Side-chain replacements in a minibinder against Escherichia coli YncG

The target was the GST C-terminal domain of YncG, an uncharacterized GST-like protein from Escherichia coli: GRAERQLFQRLLVWLVANVYPTFTFADYPERWAPDAPEQLKKNVIEYRKSLYIWLNSQLTAEPYAFGEQLTLVDCYLCTMRTWGPGHEWFQDNATNISAIADAVCQLPKLQEVLKRNEII

The starting design was a minibinder of 69 residues: QMFVRHPDPLIAPVEFVKIVAEIFLQYNSDSGDSLDKARKEIRDNFEILIKVRHPGVSDARIEEFKKQI

The two are predicted to dock like this:
Amino acid sequence: GRAERQLFQRLLVWLVANVYPTFTFADYPERWAPDAPEQLKKNVIEYRKSLYIWLNSQLTAEPYAFGEQLTLVDCYLCTMRTWGPGHEWFQDNATNISAIADAVCQLPKLQEVLKRNEII
Amino acid sequence: QMFVRHPDPLIAPVEFVKIVAEIFLQYNSDSGDSLDKARKEIRDNFEILIKVRHPGVSDARIEEFKKQI
């Protein structure tokens, strides 16, 4: 419904505005903090983990984020799950995100597209 | 990465959206009707996401990138 659509859109914007920029800072820390790049990278990775822990607390795997029908949010999650902090971290620390991503990755009709994009 | 690697700041978000779009379109590939709805959903969400990141981007540039999806 409308409330579900609004939550869906806010979540996508939240990911792009908050999680996505952490990759810029952590992947190229010398550019942003030339005097302390290792400290910047370490702190940004911990911040990213905190964002994922919060996101995980907002989700339930049903098997997807919004129930039985796969949405764009699920596709974003299974893609982003392959990036840092990595598969094992998600399994241990963000179990709802990990379960949602696993449900998408187990769909037979998606196997080829997931392999082509190196998600599996 | 959009901020660091690309002379056009829209390229990295577009490449990310293209991956997500391939997955979503494949999921909805059982009929032309479900594909049309999925493509519209992707394009609507792409427009929102780009405007959040780059509020000054022209409508013409957005339409150009939508054709790639």

The site was a largely helical, hydrophobic surface with charged edges. The binder's first helix laid Phe16, Val20, Ile23, Phe24 and Tyr27 along a strip running from target Tyr20 and Trp83, past Cys75 and Tyr76, to Leu70 and Leu107. Its second helix covered target Leu12, Val13 and Val16, and its N-terminal loop lay near target Thr24 and Tyr28. Target Arg5, Lys109 and Arg116 each met an acidic binder residue.

All structures and binding effects described here were computed, and none was measured. Each round altered the current lead, the best binder up to that point.

Round 1 changed Phe3 to Gly, and predicted binding stayed about the same. The ring had only grazed target Thr24, and glycine made no lasting contact, while binder His6 picked up target Phe23 and Trp83. The ring apparently contributed little in this pose, and the starting design remained the current lead.

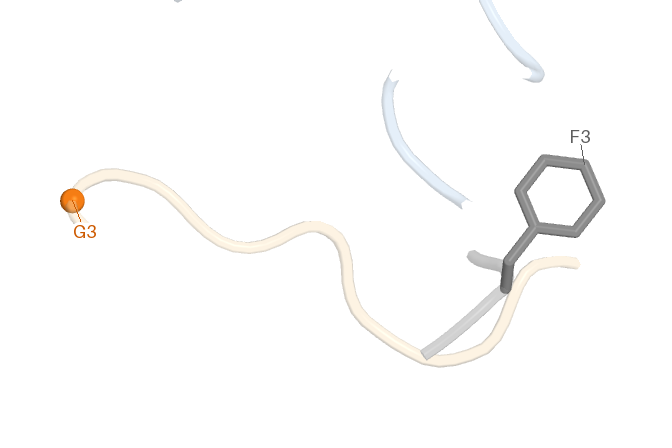
Phe3 to Gly, with the old binder laid onto the new pose and no target residue near enough to draw; close-ups show old side chains in gray, new ones in orange and target residues in blue. In every panel, a dashed line is a polar contact in that particular model; the text goes by what most predictions agree on, which may be fewer bonds.

Round 2 combined Pro13 to Phe with Phe16 to Asn and gave a better predicted binder. Proline had hardly reached target Tyr20, whereas Phe13 rested against target Val16 and Tyr20 and hydrogen-bonded to the latter through its backbone. Asn16 kept target Tyr20 and Trp83 but gave up Tyr76, Thr79 and Met80. In the binder's loop, Phe3 gained target Phe23 and Asp27, and binder Arg5 formed a salt bridge with that aspartate. The new ring and loop contacts may have outweighed the losses, though neither replacement could be credited alone. Both were carried forward.

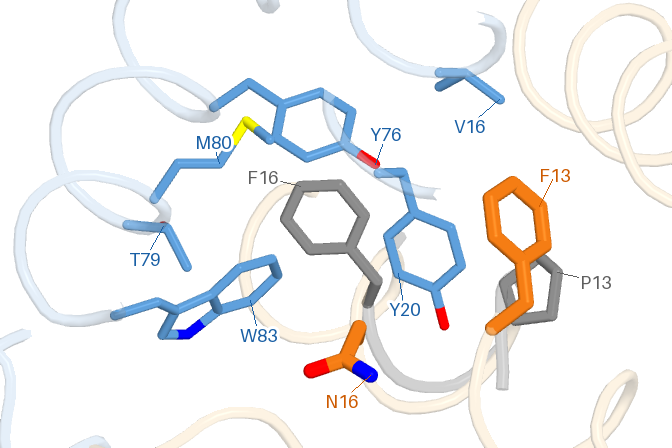
Pro13 to Phe and Phe16 to Asn, with target Val16, Tyr20, Tyr76 and Trp83.

In round 3, Ile23 to Lys and Leu49 to Glu produced a far poorer predicted binder, and both were discarded. Ile23 had nestled among target Cys75, Leu110, Val113 and Leu114. Lysine kept only Leu114 of these, although it reached target Ile119 and hydrogen-bonded to Thr79. Leu49 had covered target Leu12, Val13 and Val16, of which glutamate retained just Val16. Charged groups are costly to remove from water, so placing them on hydrophobic patches probably caused the damage, but the share of each was unresolved.

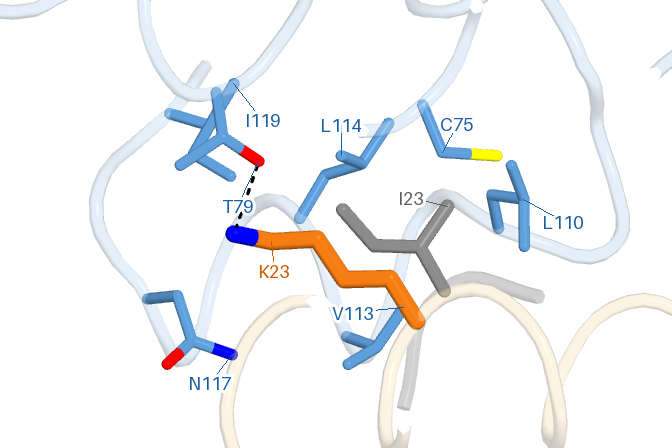
Ile23 to Lys, with target Cys75, Thr79, Leu110, Val113 and Leu114.

Round 4 paired Glu22 to Gln with Ile48 to Gln, yielding a comparable predicted binder that was not adopted. Gln22 preserved the hydrogen bond to target Asn117 but lost the salt bridge to Arg116 and the contact with Val113. Gln48 settled against target Val13, which isoleucine had only brushed. Salt bridges open to water often add little net stability, which could explain the tolerance.

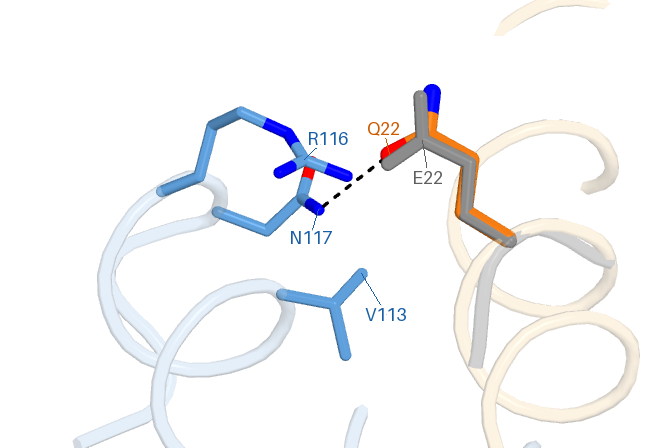
Glu22 to Gln, with target Val113, Arg116 and Asn117.

Phe13 to Trp and Phe24 to Tyr, in round 5, left predicted binding about level and the current lead in place. Trp13 covered target Val16 and Tyr20 as before, without the backbone hydrogen bond, and Tyr24 kept target Leu70, Thr71, Leu72 and Cys75. Binder Met2 took over from Phe3 at target Tyr20, Phe23 and Asp27. The larger aromatics found no additional partners, suggesting that phenylalanine was sufficient at both positions.

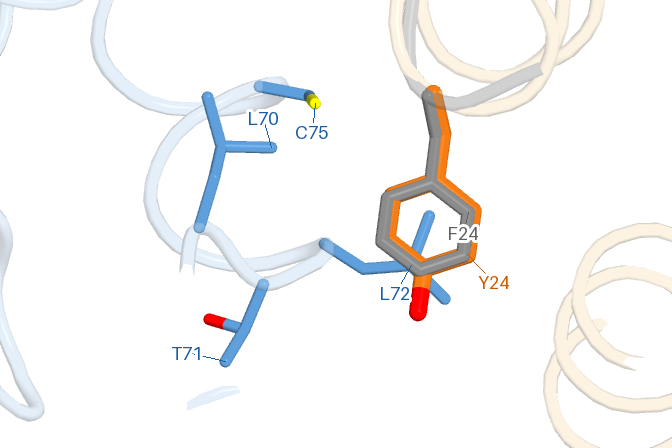
Phe24 to Tyr, with target Leu70, Thr71, Leu72 and Cys75.

Round 6 tried Phe3 to Tyr with Leu49 to Trp, and the result was neither a better nor a poorer predicted binder. Tyr3 added a hydrogen bond to target Asp27 but left Tyr20. Trp49 kept target Leu12 and Val16 and exchanged Val13 for Leu72 and Tyr76. Hydrogen bonds appeared elsewhere, while binder Glu41 lost its salt bridge to target Arg5. Neither replacement was kept, but position 49 seemed able to accommodate a larger hydrophobic group.

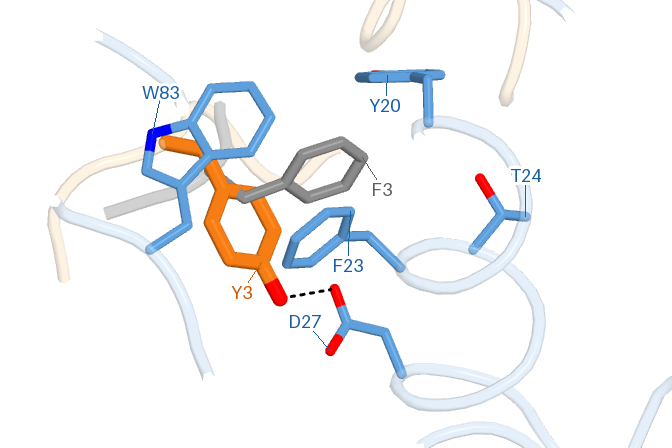
Phe3 to Tyr, with target Tyr20, Phe23, Asp27 and Trp83.

Round 7 changed Gln1 to Leu with no appreciable effect on predicted binding. Both residues made only glancing contact with target Thr82 and Trp83, and leucine also skimmed Glu118. A hydrophobic side chain generally helps when it becomes buried, which this terminal one apparently did not. Gln1 stayed.

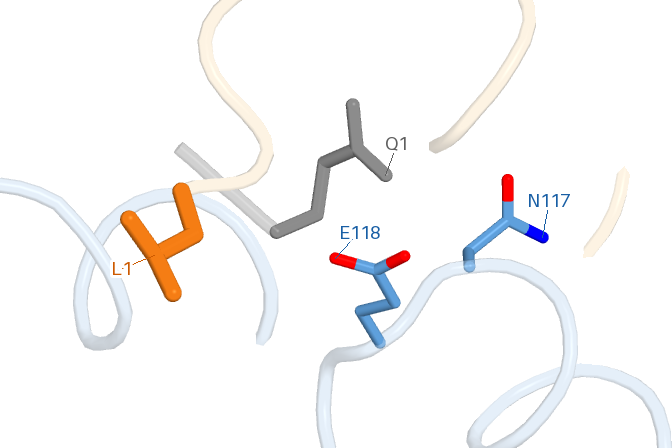
Gln1 to Leu, with target Asn117 and Glu118.

Val20 to Arg, in round 8, gave a similar predicted binder and was set aside. Arginine maintained valine's contacts with target Cys75 and Tyr76, extended to Thr79 and hydrogen-bonded to Tyr76. Its long aliphatic stem may have stood in for valine while its charged tip found a polar partner. Whether a charge is tolerated thus seemed to depend on preserving the local packing.

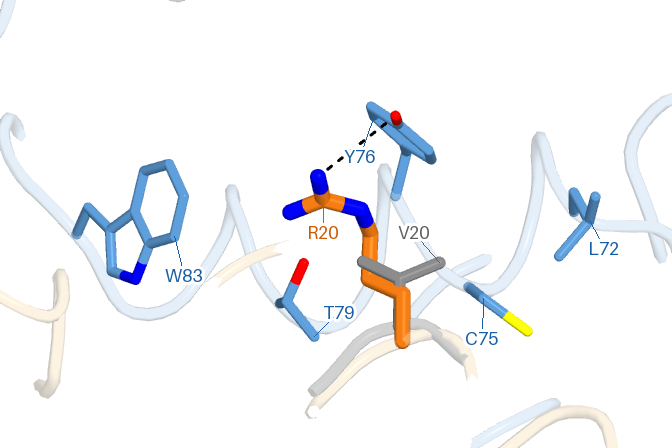
Val20 to Arg, with target Cys75, Tyr76 and Thr79.

Round 9 brought Phe13 to Gln together with Glu41 to Asp, and predicted binding again matched the current lead, which was retained. Gln13 lost target Val16 but still lay against Tyr20 and kept the backbone hydrogen bond to it. Binder Asn16 gained a hydrogen bond to the same tyrosine, and Asp41 preserved the salt bridge with target Arg5. An aromatic ring at position 13 therefore looked dispensable, a reason not to attribute round 2 to that ring alone.

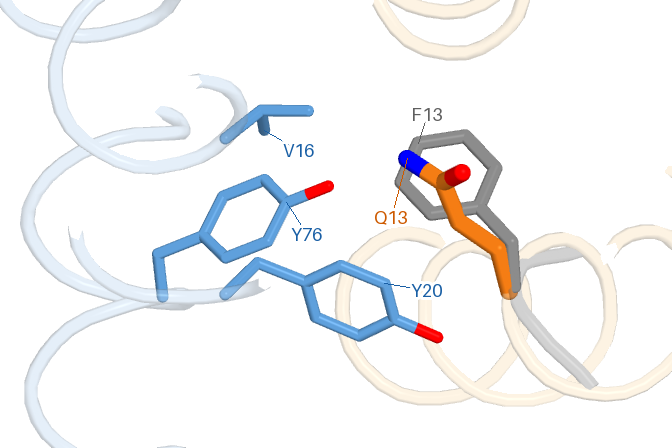
Phe13 to Gln, with target Val16, Tyr20 and Tyr76.

In round 10, Met2 to Arg made an equivalent predicted binder and was not kept. Methionine had been loosely associated with target Thr82 and Trp83, whereas arginine lay along target Asn117 and Glu118 and formed a salt bridge with the glutamate. The attraction may have been offset by the cost of desolvating and ordering a flexible side chain.

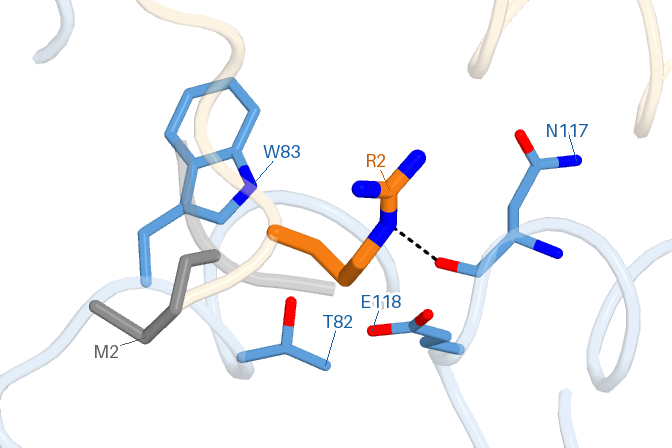
Met2 to Arg, with target Thr82, Trp83, Asn117 and Glu118.

Round 11 tested Phe3 to Pro alongside Glu41 to Asp, without a clear shift in predicted binding. Of the ring's target partners, Tyr20, Phe23, Asp27 and Trp83, proline held only Trp83. Asp41 this time lacked the salt bridge to target Arg5, and binder Arg5 lost its own to target Asp27. In possible compensation, binder Met2 moved onto target Tyr20 and Phe23, and the backbone of binder Gln1 hydrogen-bonded to that of target Trp83. The current lead was unchanged.

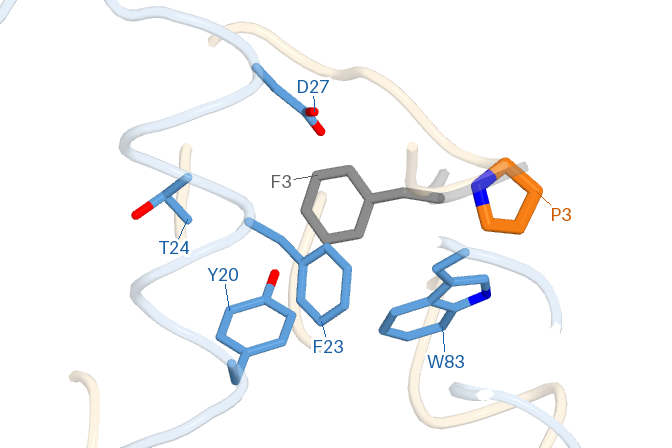
Phe3 to Pro, with target Tyr20, Phe23, Asp27 and Trp83.

Gln26 to Met followed in round 12, giving a predicted binder on a par with the current lead. Methionine touched target Leu110 and Val113 as glutamine had, but its side chain could not donate the hydrogen bond to the backbone of target Lys109. Greater hydrophobicity may have balanced that loss. Gln26 was retained.

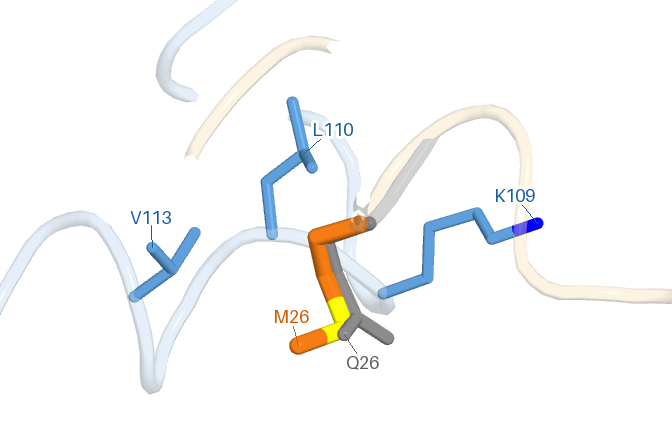
Gln26 to Met, with target Lys109, Leu110 and Val113.

Round 13 changed Asp30 to Pro, which proved neutral for predicted binding and was not carried forward. The salt bridge to target Lys109 disappeared, and proline found no stable partner. Binder Gln26 also lost its hydrogen bond to that lysine's backbone, while the backbone of binder Ser29 gained one to the lysine. This peripheral charge pair appeared replaceable.

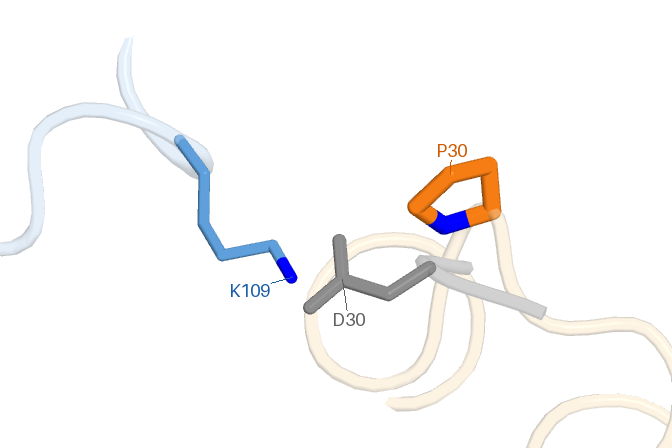
Asp30 to Pro, with target Lys109.

With Gln1 to Ile in round 14, the design was much the same as a predicted binder. Where glutamine had skirted target Thr82 and Trp83, isoleucine leaned on target Glu118 and hydrogen-bonded to it through the backbone. Contacts at a chain end may be too easily broken to count for much, and Gln1 again stayed.

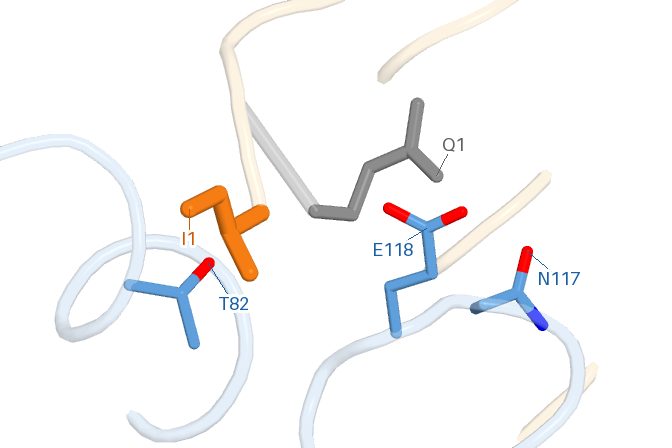
Gln1 to Ile, with target Thr82, Asn117 and Glu118.

Round 15, Arg53 to Gln, made little difference to predicted binding. Arginine had stretched across target Tyr20 and Pro21 and hydrogen-bonded to Thr24, while the shorter glutamine contacted only target Val16. The longer reach seemed to bring little net benefit, but removing it brought none either, so Arg53 remained.

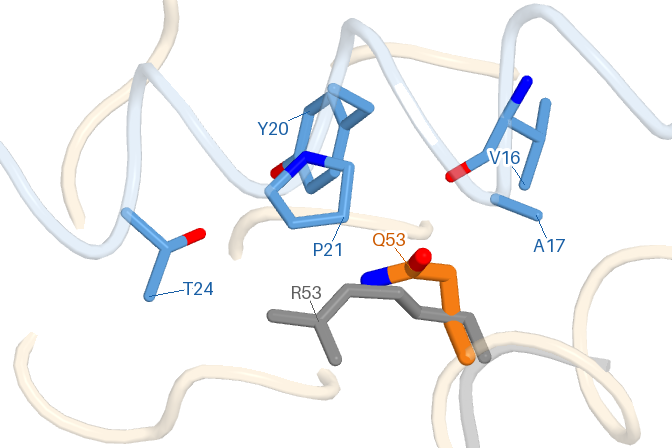
Arg53 to Gln, with target Val16, Tyr20, Pro21 and Thr24.

Round 16 joined Val20 to Arg with Tyr27 to Phe and returned a comparable predicted binder, leaving the current lead as it was. Arg20 repeated its contacts from round 8. Phe27, like tyrosine, sat against target Leu70 and Leu107 and made a backbone hydrogen bond to Lys109. Since Arg20 alone had been neutral, the tyrosine hydroxyl was probably unnecessary.

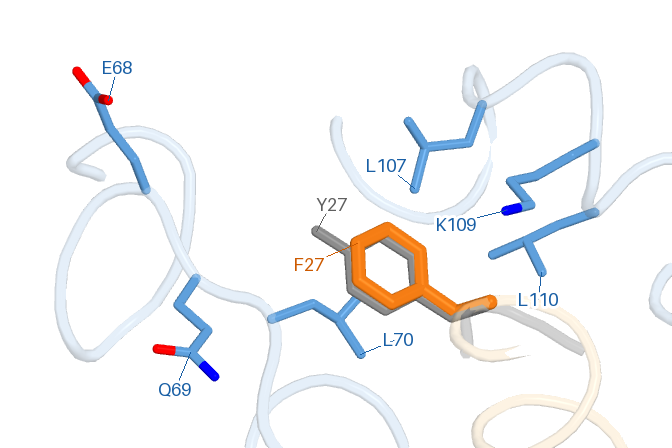
Tyr27 to Phe, with target Leu70, Leu107 and Lys109.

Round 17 changed Phe3 to Leu, and this was a better predicted binder, which became the current lead. Leucine kept target Trp83 and reached Ile119, leaving Tyr20, Phe23 and Asp27. Binder Met2 occupied the vacated aromatic surface, and binder Gln1 made a backbone-to-backbone hydrogen bond with target Trp83, although binder Arg5 lost its salt bridge to target Asp27. A similar rearrangement had accompanied proline in round 11 without benefit. Leucine's extra reach to target Ile119 was a plausible difference, though the second replacement in that round clouded the comparison.

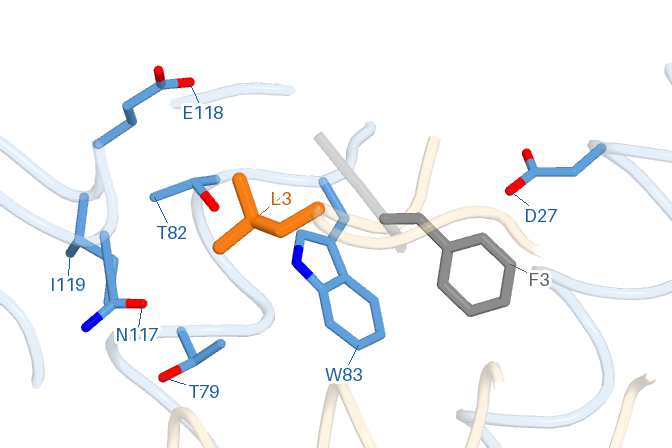
Phe3 to Leu, with target Asp27, Trp83 and Ile119.

In round 18, Asn45 to Leu gave a poorer predicted binder and was rejected. Asparagine had contacted target Leu12 and Leu72, whereas leucine contacted Phe8 and Leu12, leaving Leu72 to binder Ile42. The binder's N-terminal loop also shifted: its Arg5 regained target Asp27, but Gln1 lost the bond to target Trp83 and Met2 left target Tyr20 and Phe23. Those losses may have mattered, but the local contacts did not explain how they arose.

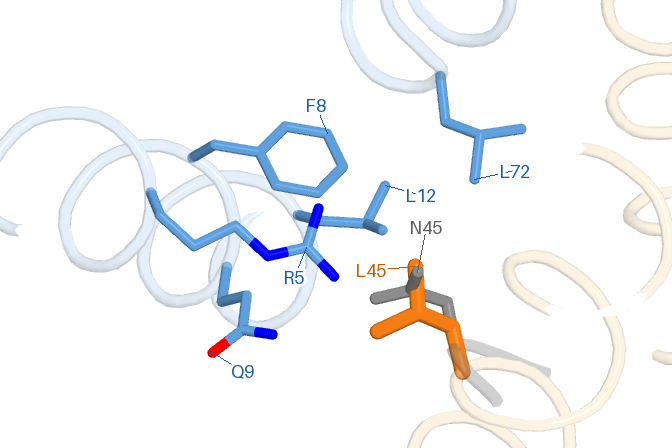
Asn45 to Leu, with target Phe8, Leu12 and Leu72.

Round 19 changed Pro7 to Tyr, and predicted binding held roughly steady. Neither residue did more than graze target Arg31, so the ring apparently had no surface to cover. Elsewhere, gains such as a hydrogen bond from binder Asn16 to target Tyr20 came with losses such as that between binder Gln1 and target Trp83. Pro7 was retained.

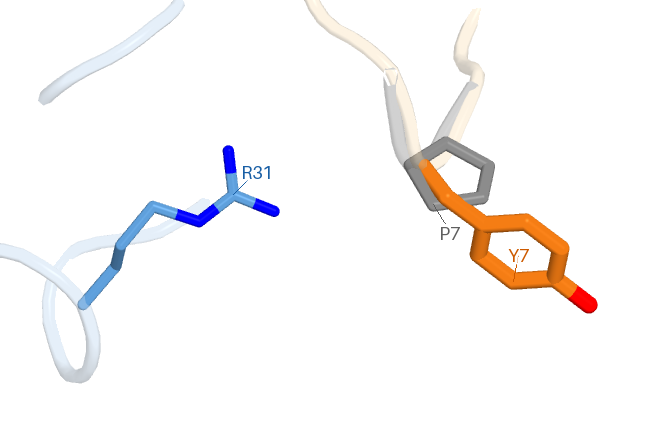
Pro7 to Tyr, with target Arg31.

The best design overall came from round 17 and carried Phe3 to Leu, Pro13 to Phe and Phe16 to Asn. It was a far better predicted binder than the start, with a confidently modelled interface and this sequence: QMLVRHPDPLIAFVENVKIVAEIFLQYNSDSGDSLDKARKEIRDNFEILIKVRHPGVSDARIEEFKKQI

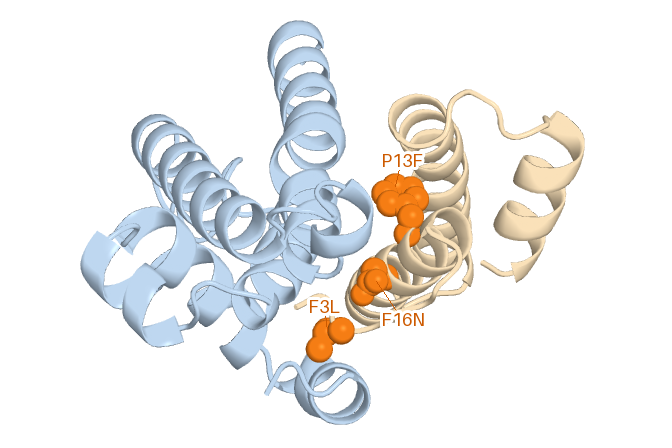
The whole final complex, with the target in pale blue, the binder in pale orange and side chains that differ from the start as orange spheres.

Taken together, the predictions favored a binder that kept the target's hydrophobic patches covered. That meant an aliphatic side chain at binder position 23 against target Cys75, Leu110, Val113 and Leu114, aromatics at 24 and 27 around target Leu70, and a hydrophobic residue at 49 over target Leu12 and Val16. Near target Tyr20 and Trp83, they favored binder Phe13 and Asn16 as a pair, with glutamine tolerated at 13, and leucine at 3, with Met2 lying on the neighboring target rings. Binder position 20 accepted either valine or arginine.

The predictions argued against introducing lysine at 23 together with glutamate at 49, and against leucine in place of the small polar Asn45. They gave little reward for extra salt bridges at the rim, larger aromatics on patches already covered, or hydrophobic replacements at binder positions 1 and 7.